The target is the FAS1 domain of Arabidopsis thaliana fasciclin-like arabinogalactan protein 10.

Target sequence: GVSNITGLLEKAGCKTFANLLVSSGVIKTFESTVEKGLTVFAPSDEAFKARGVPDLTNLTQAEVVSLLEYHALAEYKPKGSLKTNKDAISTLATNGAGKYDLTTSTSGDEVILHTGVGPSRLADTVVDETPVVIFTVDNVL

Starting nanobody, numbered sequentially along the chain: QLQLVESGGGLVQAGGSMRLSCAASRNKVFEYMGWHRQAPGKQRELVAKIEGKDIDYADSVKGRFTISRDNTKNTVYLQMNSLKVEDTAVYYCAARLPLSPEMYWGQGTQVTVSS

Backbone model:
Amino acid sequence: GVSNITGLLEKAGCKTFANLLVSSGVIKTFESTVEKGLTVFAPSDEAFKARGVPDLTNLTQAEVVSLLEYHALAEYKPKGSLKTNKDAISTLATNGAGKYDLTTSTSGDEVILHTGVGPSRLADTVVDETPVVIFTVDNVL
Amino acid sequence: QLQLVESGGGLVQAGGSMRLSCAASRNKVFEYMGWHRQAPGKQRELVAKIEGKDIDYADSVKGRFTISRDNTKNTVYLQMNSLKVEDTAVYYCAARLPLSPEMYWGQGTQVTVSS
Repeated sequence: GVSNITGLLEKAGCKTFANLLVSSGVIKTFESTVEKGLTVFAPSDEAFKARGVPDLTNLTQAEVVSLLEYHALAEYKPKGSLKTNKDAISTLATNGAGKYDLTTSTSGDEVILHTGVGPSRLADTVVDETPVVIFTVDNVL
Repeated sequence: QLQLVESGGGLVQAGGSMRLSCAASRNKVFEYMGWHRQAPGKQRELVAKIEGKDIDYADSVKGRFTISRDNTKNTVYLQMNSLKVEDTAVYYCAARLPLSPEMYWGQGTQVTVSS
């Protein structure tokens, strides 16, 4: 199974995201979720340079945790499942509350994630080893 | 206002131990938490840091000092063992928020190691 999520993220160009997971403690939540299934949408380091990224210095610890948890699903949802998905998807941030759900659409072979702040494209697959899949995304959700 | 408050300094005999603590006044995620020190007439130098998953020590303290943090309390610790007279300095806590260049500093705590 997948045992080194932060190492994989760093190798995939998601060092900012990996460091945030560690510093916030959210990495432990991801690790504890693996047995039931985990899907991660990891913003690339370039994605953190985009306009619209929240100023993390203005966020509380709880708000940073929620932001990071929005980037993961407590289920294994590979690209094919995302391409055919028609319903809102619950993230770790919601614990079932729909405010932080995301939806998907397709453009050719590309999957586009839709959040309240705009689209984010599914880019590379970092790892796809049931029950874990990790994708990079081009915008922070 | 975000403030860092050190505690635990004082006088200790050479060969002894001391534990420093530093608490942040606000509940934030810190990318960097660390300890620096400044001896009289010298420049401030890094002692130990935690930055993301990385932990680093100055060569002069490796094997004697241990840094740790408690993310639930926004607190960083420095356990100092086998203290030497040359460890005498003002010890400063430092922290940085993610994606920010700004380093926050505590007021410092004096550590004096007597022979």

All structures and binding effects here are computed predictions, not experimental measurements.

Binding-wise, the N27Y/E31Q/P98N mutant is predicted to be severely impaired. In the starting design, which remains the baseline, binder N27 makes a backbone-to-backbone hydrogen bond with target Q61, E31 hydrogen-bonds to target N19, and P98 rests on target L20. The mutant cannot be placed reliably, so no single change can be blamed.

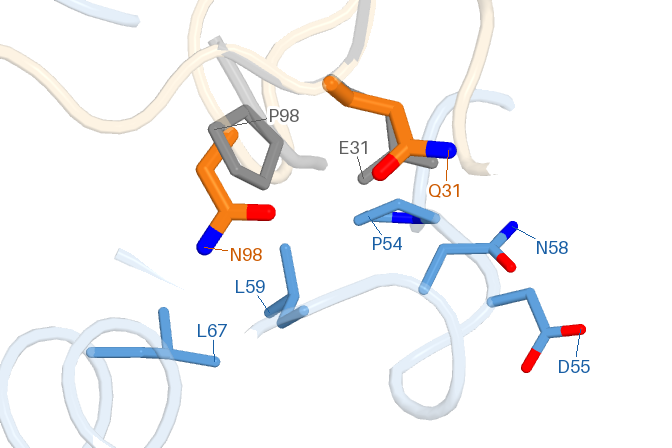
P98N and E31Q, with the old binder laid onto the new pose, old side chains in gray, new ones in orange, and target P54, D55, N58, L59 and L67 in blue. These views use one predicted model apiece and draw its polar contacts as dashes; the text counts only contacts that most of the models share.

The likely effect of P98F is that predicted binding gets slightly stronger. This CDR3 proline contacts only target L20, whereas phenylalanine also reaches N19 and S23 on the same helix. The larger ring probably helps by covering more of that surface. P98F joins the baseline.

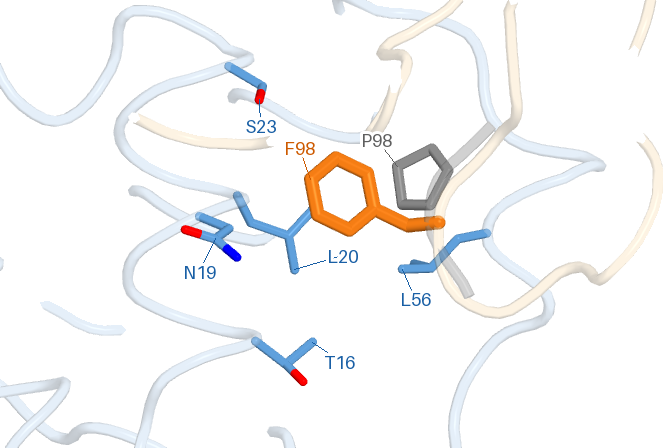
P98F with target T16, N19, L20, S23 and L56.

K53N/L97N/F98W is predicted to be highly unfavorable for binding. The changes remove the CDR2 lysine that forms a salt bridge with target E10, put a polar group in place of the leucine against target T57, and enlarge the ring at 98. Any of these could hurt, and no dependable pose emerges to separate them.

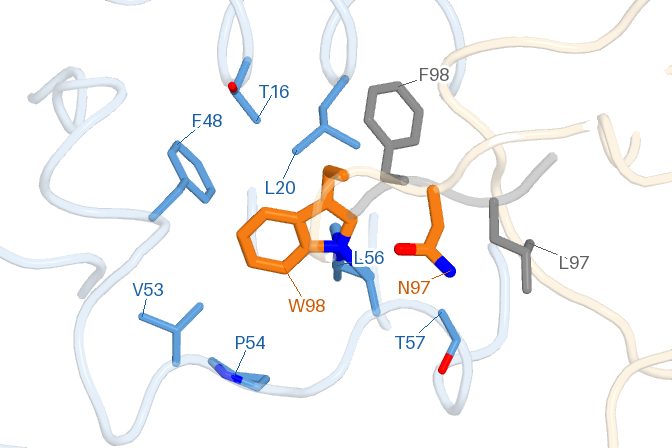
F98W and L97N among target residues including T16, L20, L56 and T57.

Note on S100Q: it greatly weakens predicted affinity. The CDR3 serine only grazes target T57, while glutamine packs against it. Elsewhere, binder N27 loses its packing on target Q61, K28 its hydrogen bond to target L59, and L99 its contact with target L56, as the framework gains contacts at target S23 to G25. The longer side chain may push the binder into a poorer position.

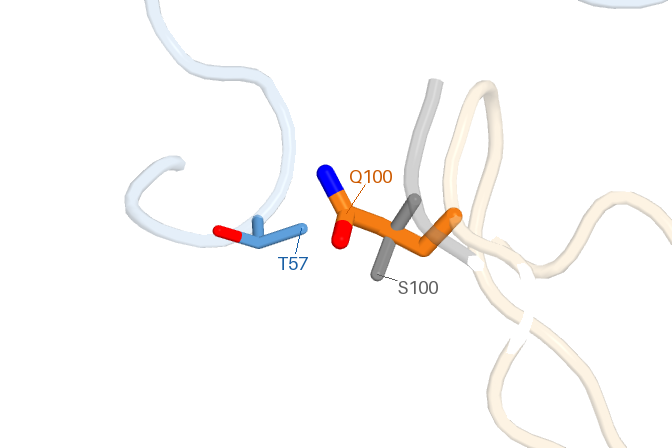
S100Q with target T57.

For binding, the K28G/K53E/S100G mutant is modelled as badly impaired, with no reliable pose. In the baseline, K28 hydrogen-bonds to the target backbone at T57 and L59, and S100 makes little contact. Charge reversal at binder position 53 is a plausible cause, since glutamate would repel target E10, but it is not tested alone.

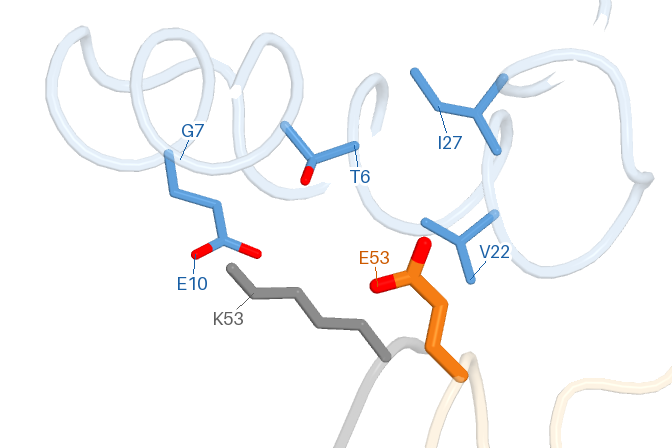
K53E with target T6, G7, E10, V22 and I27.

The expected effect of K28L/G52V/L97G is that binding gets much weaker. Leucine cannot donate the lysine's side-chain hydrogen bonds, and glycine at 97 gives up the contact with target T57. V52 gains packing on target N19 and V22, but F98 slips away from target N19 and S23. The losses appear to outweigh the gain.

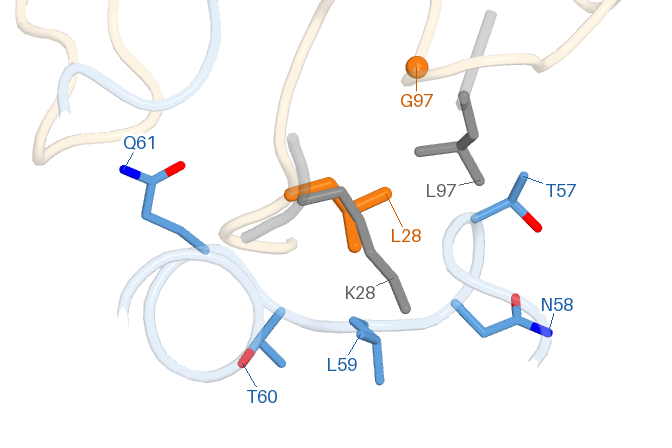
K28L and L97G with target T57 through Q61.

G52Q/F98L/S100Q is computed to be strongly unfavorable for binding. It removes the aromatic ring from target N19, L20 and S23, adds a long polar side chain beside the same helix, and repeats S100Q, which is damaging alone. The pose is too uncertain for new contacts to be read.

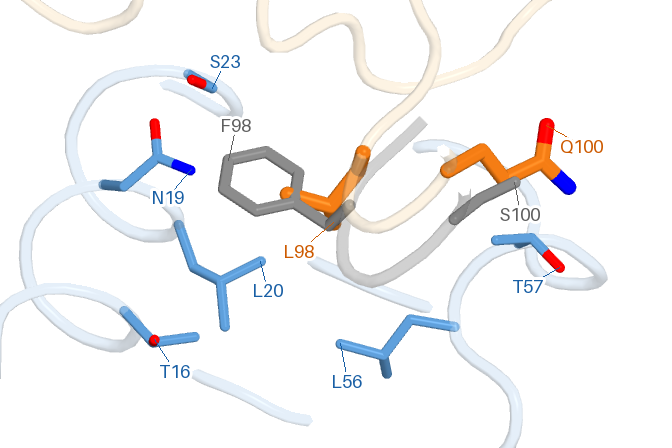
F98L and S100Q with target T16, N19, L20, S23, L56 and T57.

As for K28G/L99G, it leaves predicted affinity about as is. G28 loses the lysine's hydrogen bonds, and G99 loses the leucine's contact with target L56. CDR1 seems to compensate: R26 now bonds to the backbone of target T57, while N27 settles against target T60 and exchanges one hydrogen bond to the Q61 backbone for another. The baseline still carries only P98F.

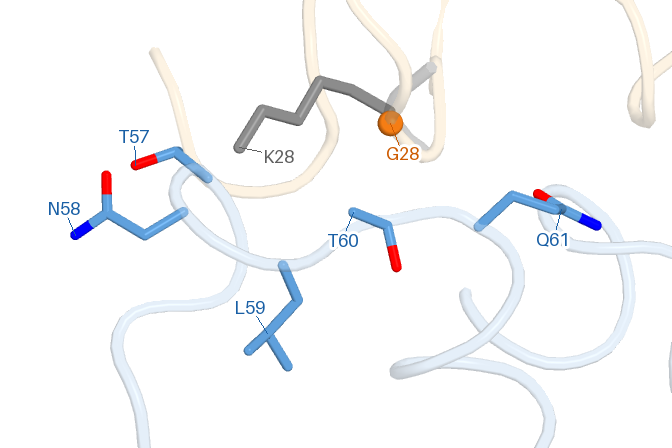
K28G with target T57 through Q61.

Binding-wise, the E102R mutant is predicted to be essentially unchanged, and it is not kept. Neither side chain holds a steady contact with the target, which probably explains why this charge reversal is tolerated. New contacts elsewhere, including a salt bridge from binder D54 to target K15, bring no evident benefit.

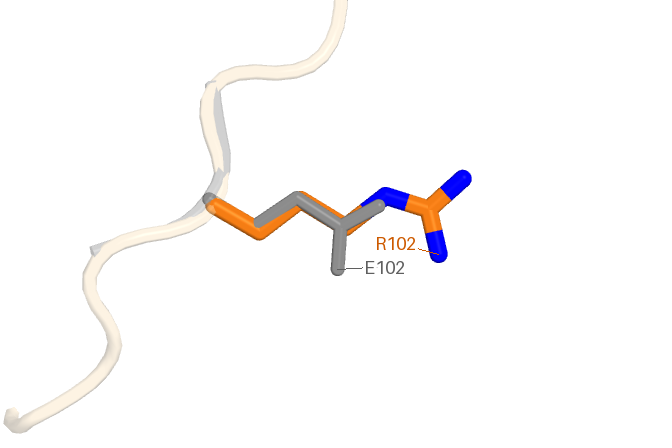
E102R, with no target residue near enough to draw.

The likely effect of G52V/K53G is that modelled binding gets weaker. Valine again packs against target N19 and V22, which glycine hardly reaches. However, G53 loses the salt bridge to target E10 and most of the contact with V22, and this probably costs more than the valine supplies.

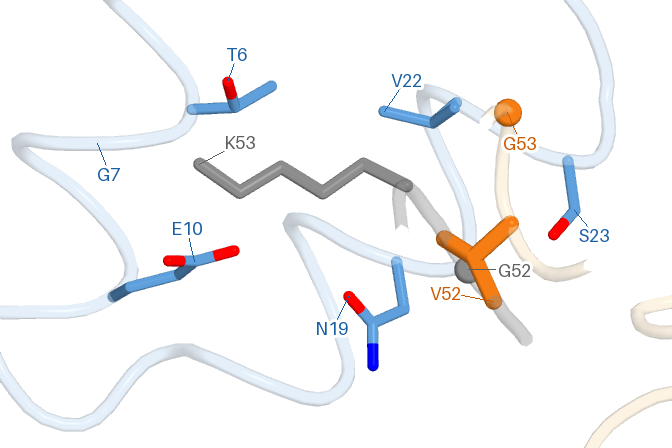
G52V and K53G with target T6, G7, E10, N19, V22 and S23.

G52V/L99G is predicted to be favorable for binding. V52 covers target N19 and V22, this time with the K53 salt bridge intact. G99 lets go of target L56, and F98 picks up both that residue and target T16 while leaving S23. Added nonpolar packing and more room for the ring may each contribute, though neither change is tested alone. Both enter the baseline.

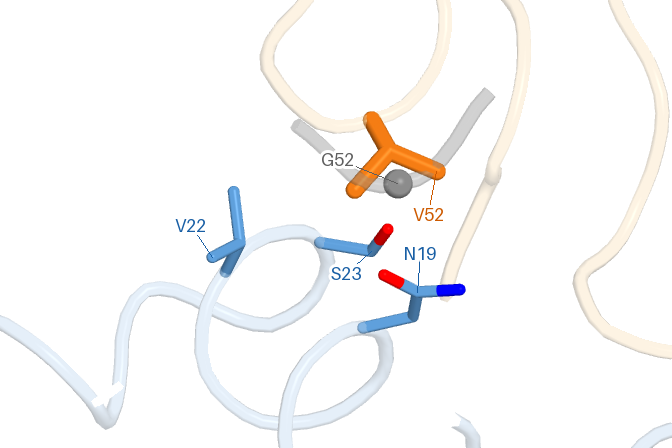
G52V with target N19, V22 and S23.

Note on K28G/S100G/M103L: it leaves computed affinity roughly where it is, and the baseline stays. Binder R26 takes over the lysine's hydrogen bond to the backbone of target T57. Position 100 only brushes that threonine before and after, and position 103 has no stable target contact, so the interface gains little overall.

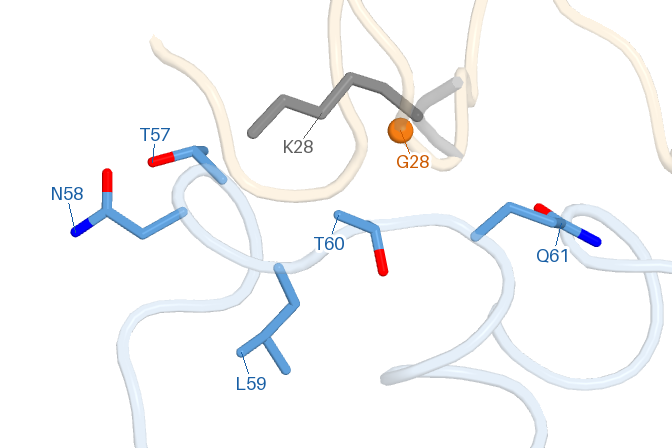
K28G beside target T57, N58, L59, T60 and Q61.

In binding terms, the K28G/P101E/E102R mutant is predicted to be impaired. CDR1 rearranges as in the neutral K28G mutants, and binder positions 101 and 102 have no steady target contact in either form, so the contacts do not explain the drop. Losing the proline might loosen CDR3.

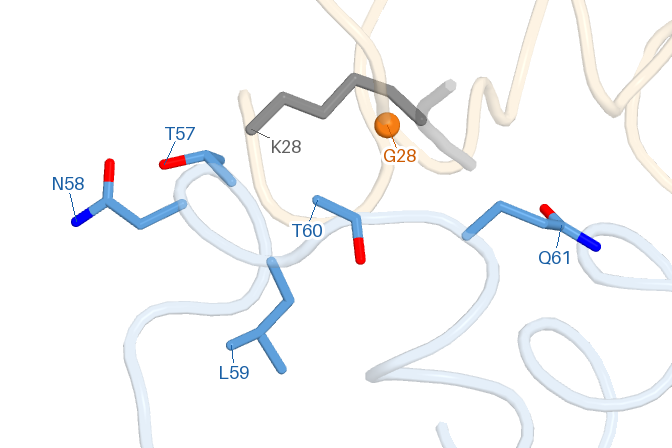
K28G near the target segment from T57 to Q61.

The expected effect of K28G/S100G is that binding gets neither clearly stronger nor weaker, and the pair is not kept. R26 again stands in for K28 at target T57, and G100 stays at the edge of contact. Although the baseline has since changed, this tolerance points to K53E as the main problem in K28G/K53E/S100G.

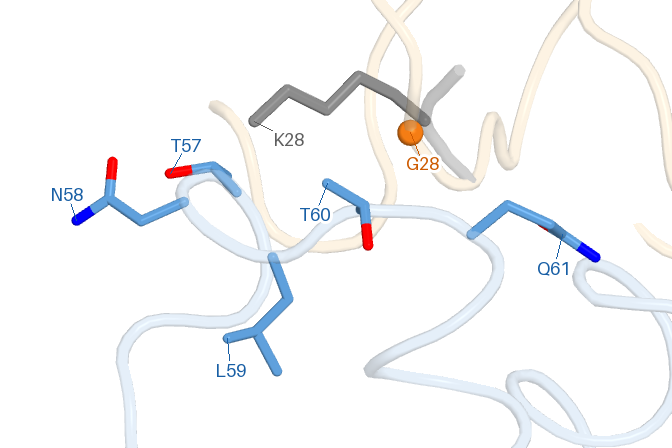
K28G and target residues T57 to Q61.

K28S/V29N/V52Q is predicted to be very unfavorable for binding. In the baseline, V29 nestles among target S23, S24, Q61 and V64, V52 lies on target N19 and V22, and K28 bonds to target T57. Replacing both valines with amides plausibly spoils close nonpolar packing, but the mutant gives no trustworthy pose to confirm it.

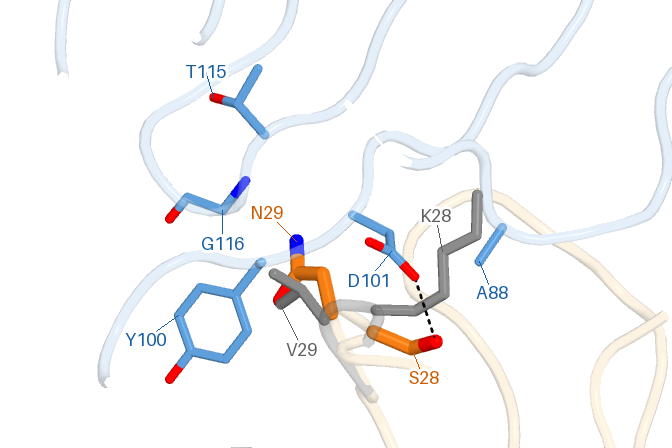
V29N and K28S, with the old binder laid onto the new pose, near target A88, Y100, D101, T115 and G116.

As for K28G/M33V/S100G, it improves predicted affinity, and all three changes are kept. Binder R26 bonds to the backbone of target T57, and N27 engages target T60 and Q61, much as in the neutral K28G mutants. Since K28G/S100G is neutral on the same baseline, M33V appears to make the difference. Neither methionine nor valine at 33 steadily touches the target, so the contacts leave the gain unexplained; an indirect effect on loop shape is possible.

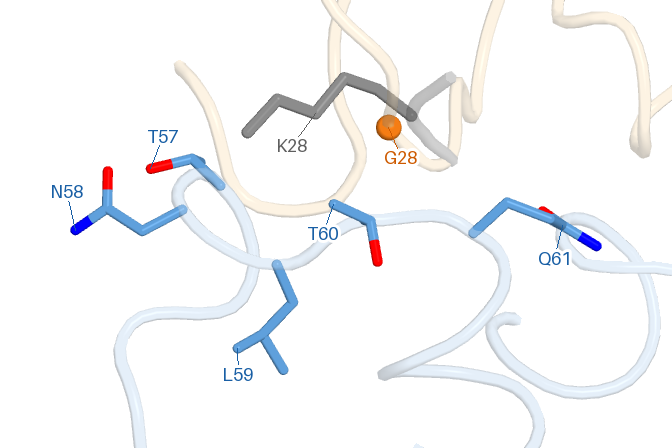
K28G alongside target T57 through Q61.

The best design carries K28G, M33V, G52V, P98F, L99G and S100G. It has a confidently modelled interface and is predicted to bind far better than the start.

Final sequence: QLQLVESGGGLVQAGGSMRLSCAASRNGVFEYVGWHRQAPGKQRELVAKIEVKDIDYADSVKGRFTISRDNTKNTVYLQMNSLKVEDTAVYYCAARLFGGPEMYWGQGTQVTVSS

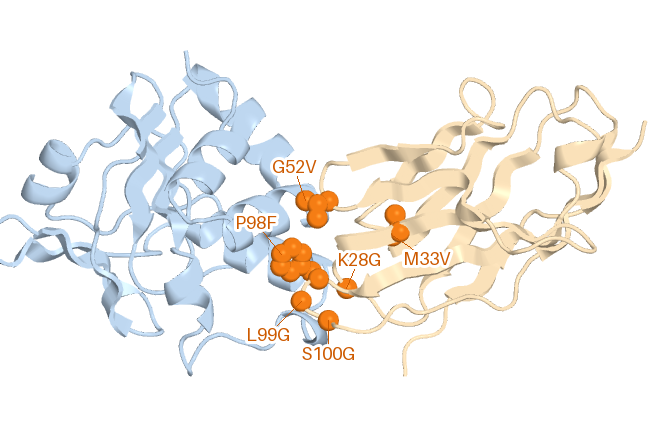
The whole final complex, with the target in pale blue, the binder in pale orange, and side chains that differ from the start as orange spheres.

Against this target, the predictions favor nonpolar coverage of the helix from T16 to S24. On the binder, that means phenylalanine at 98, which also reaches target L56, and compact valines at 29 and 52. They also favor keeping lysine at 53 opposite target E10 and leucine at 97 against target T57. Apart from P98F, the evidence for these positions comes from combined changes.

Hydrogen bonds to the target backbone complete the modelled interface: binder R26 to target T57, N27 to target Q61, and framework N71 to target S24. Glycine is tolerated at binder positions 28, 99 and 100, and valine is preferred to methionine at 33 in that setting. The predictions argue against glutamine at 100, despite its added contact, and against combinations that remove or reverse the charge at 53, strip away L97, or put polar side chains at 29, 52 or 98.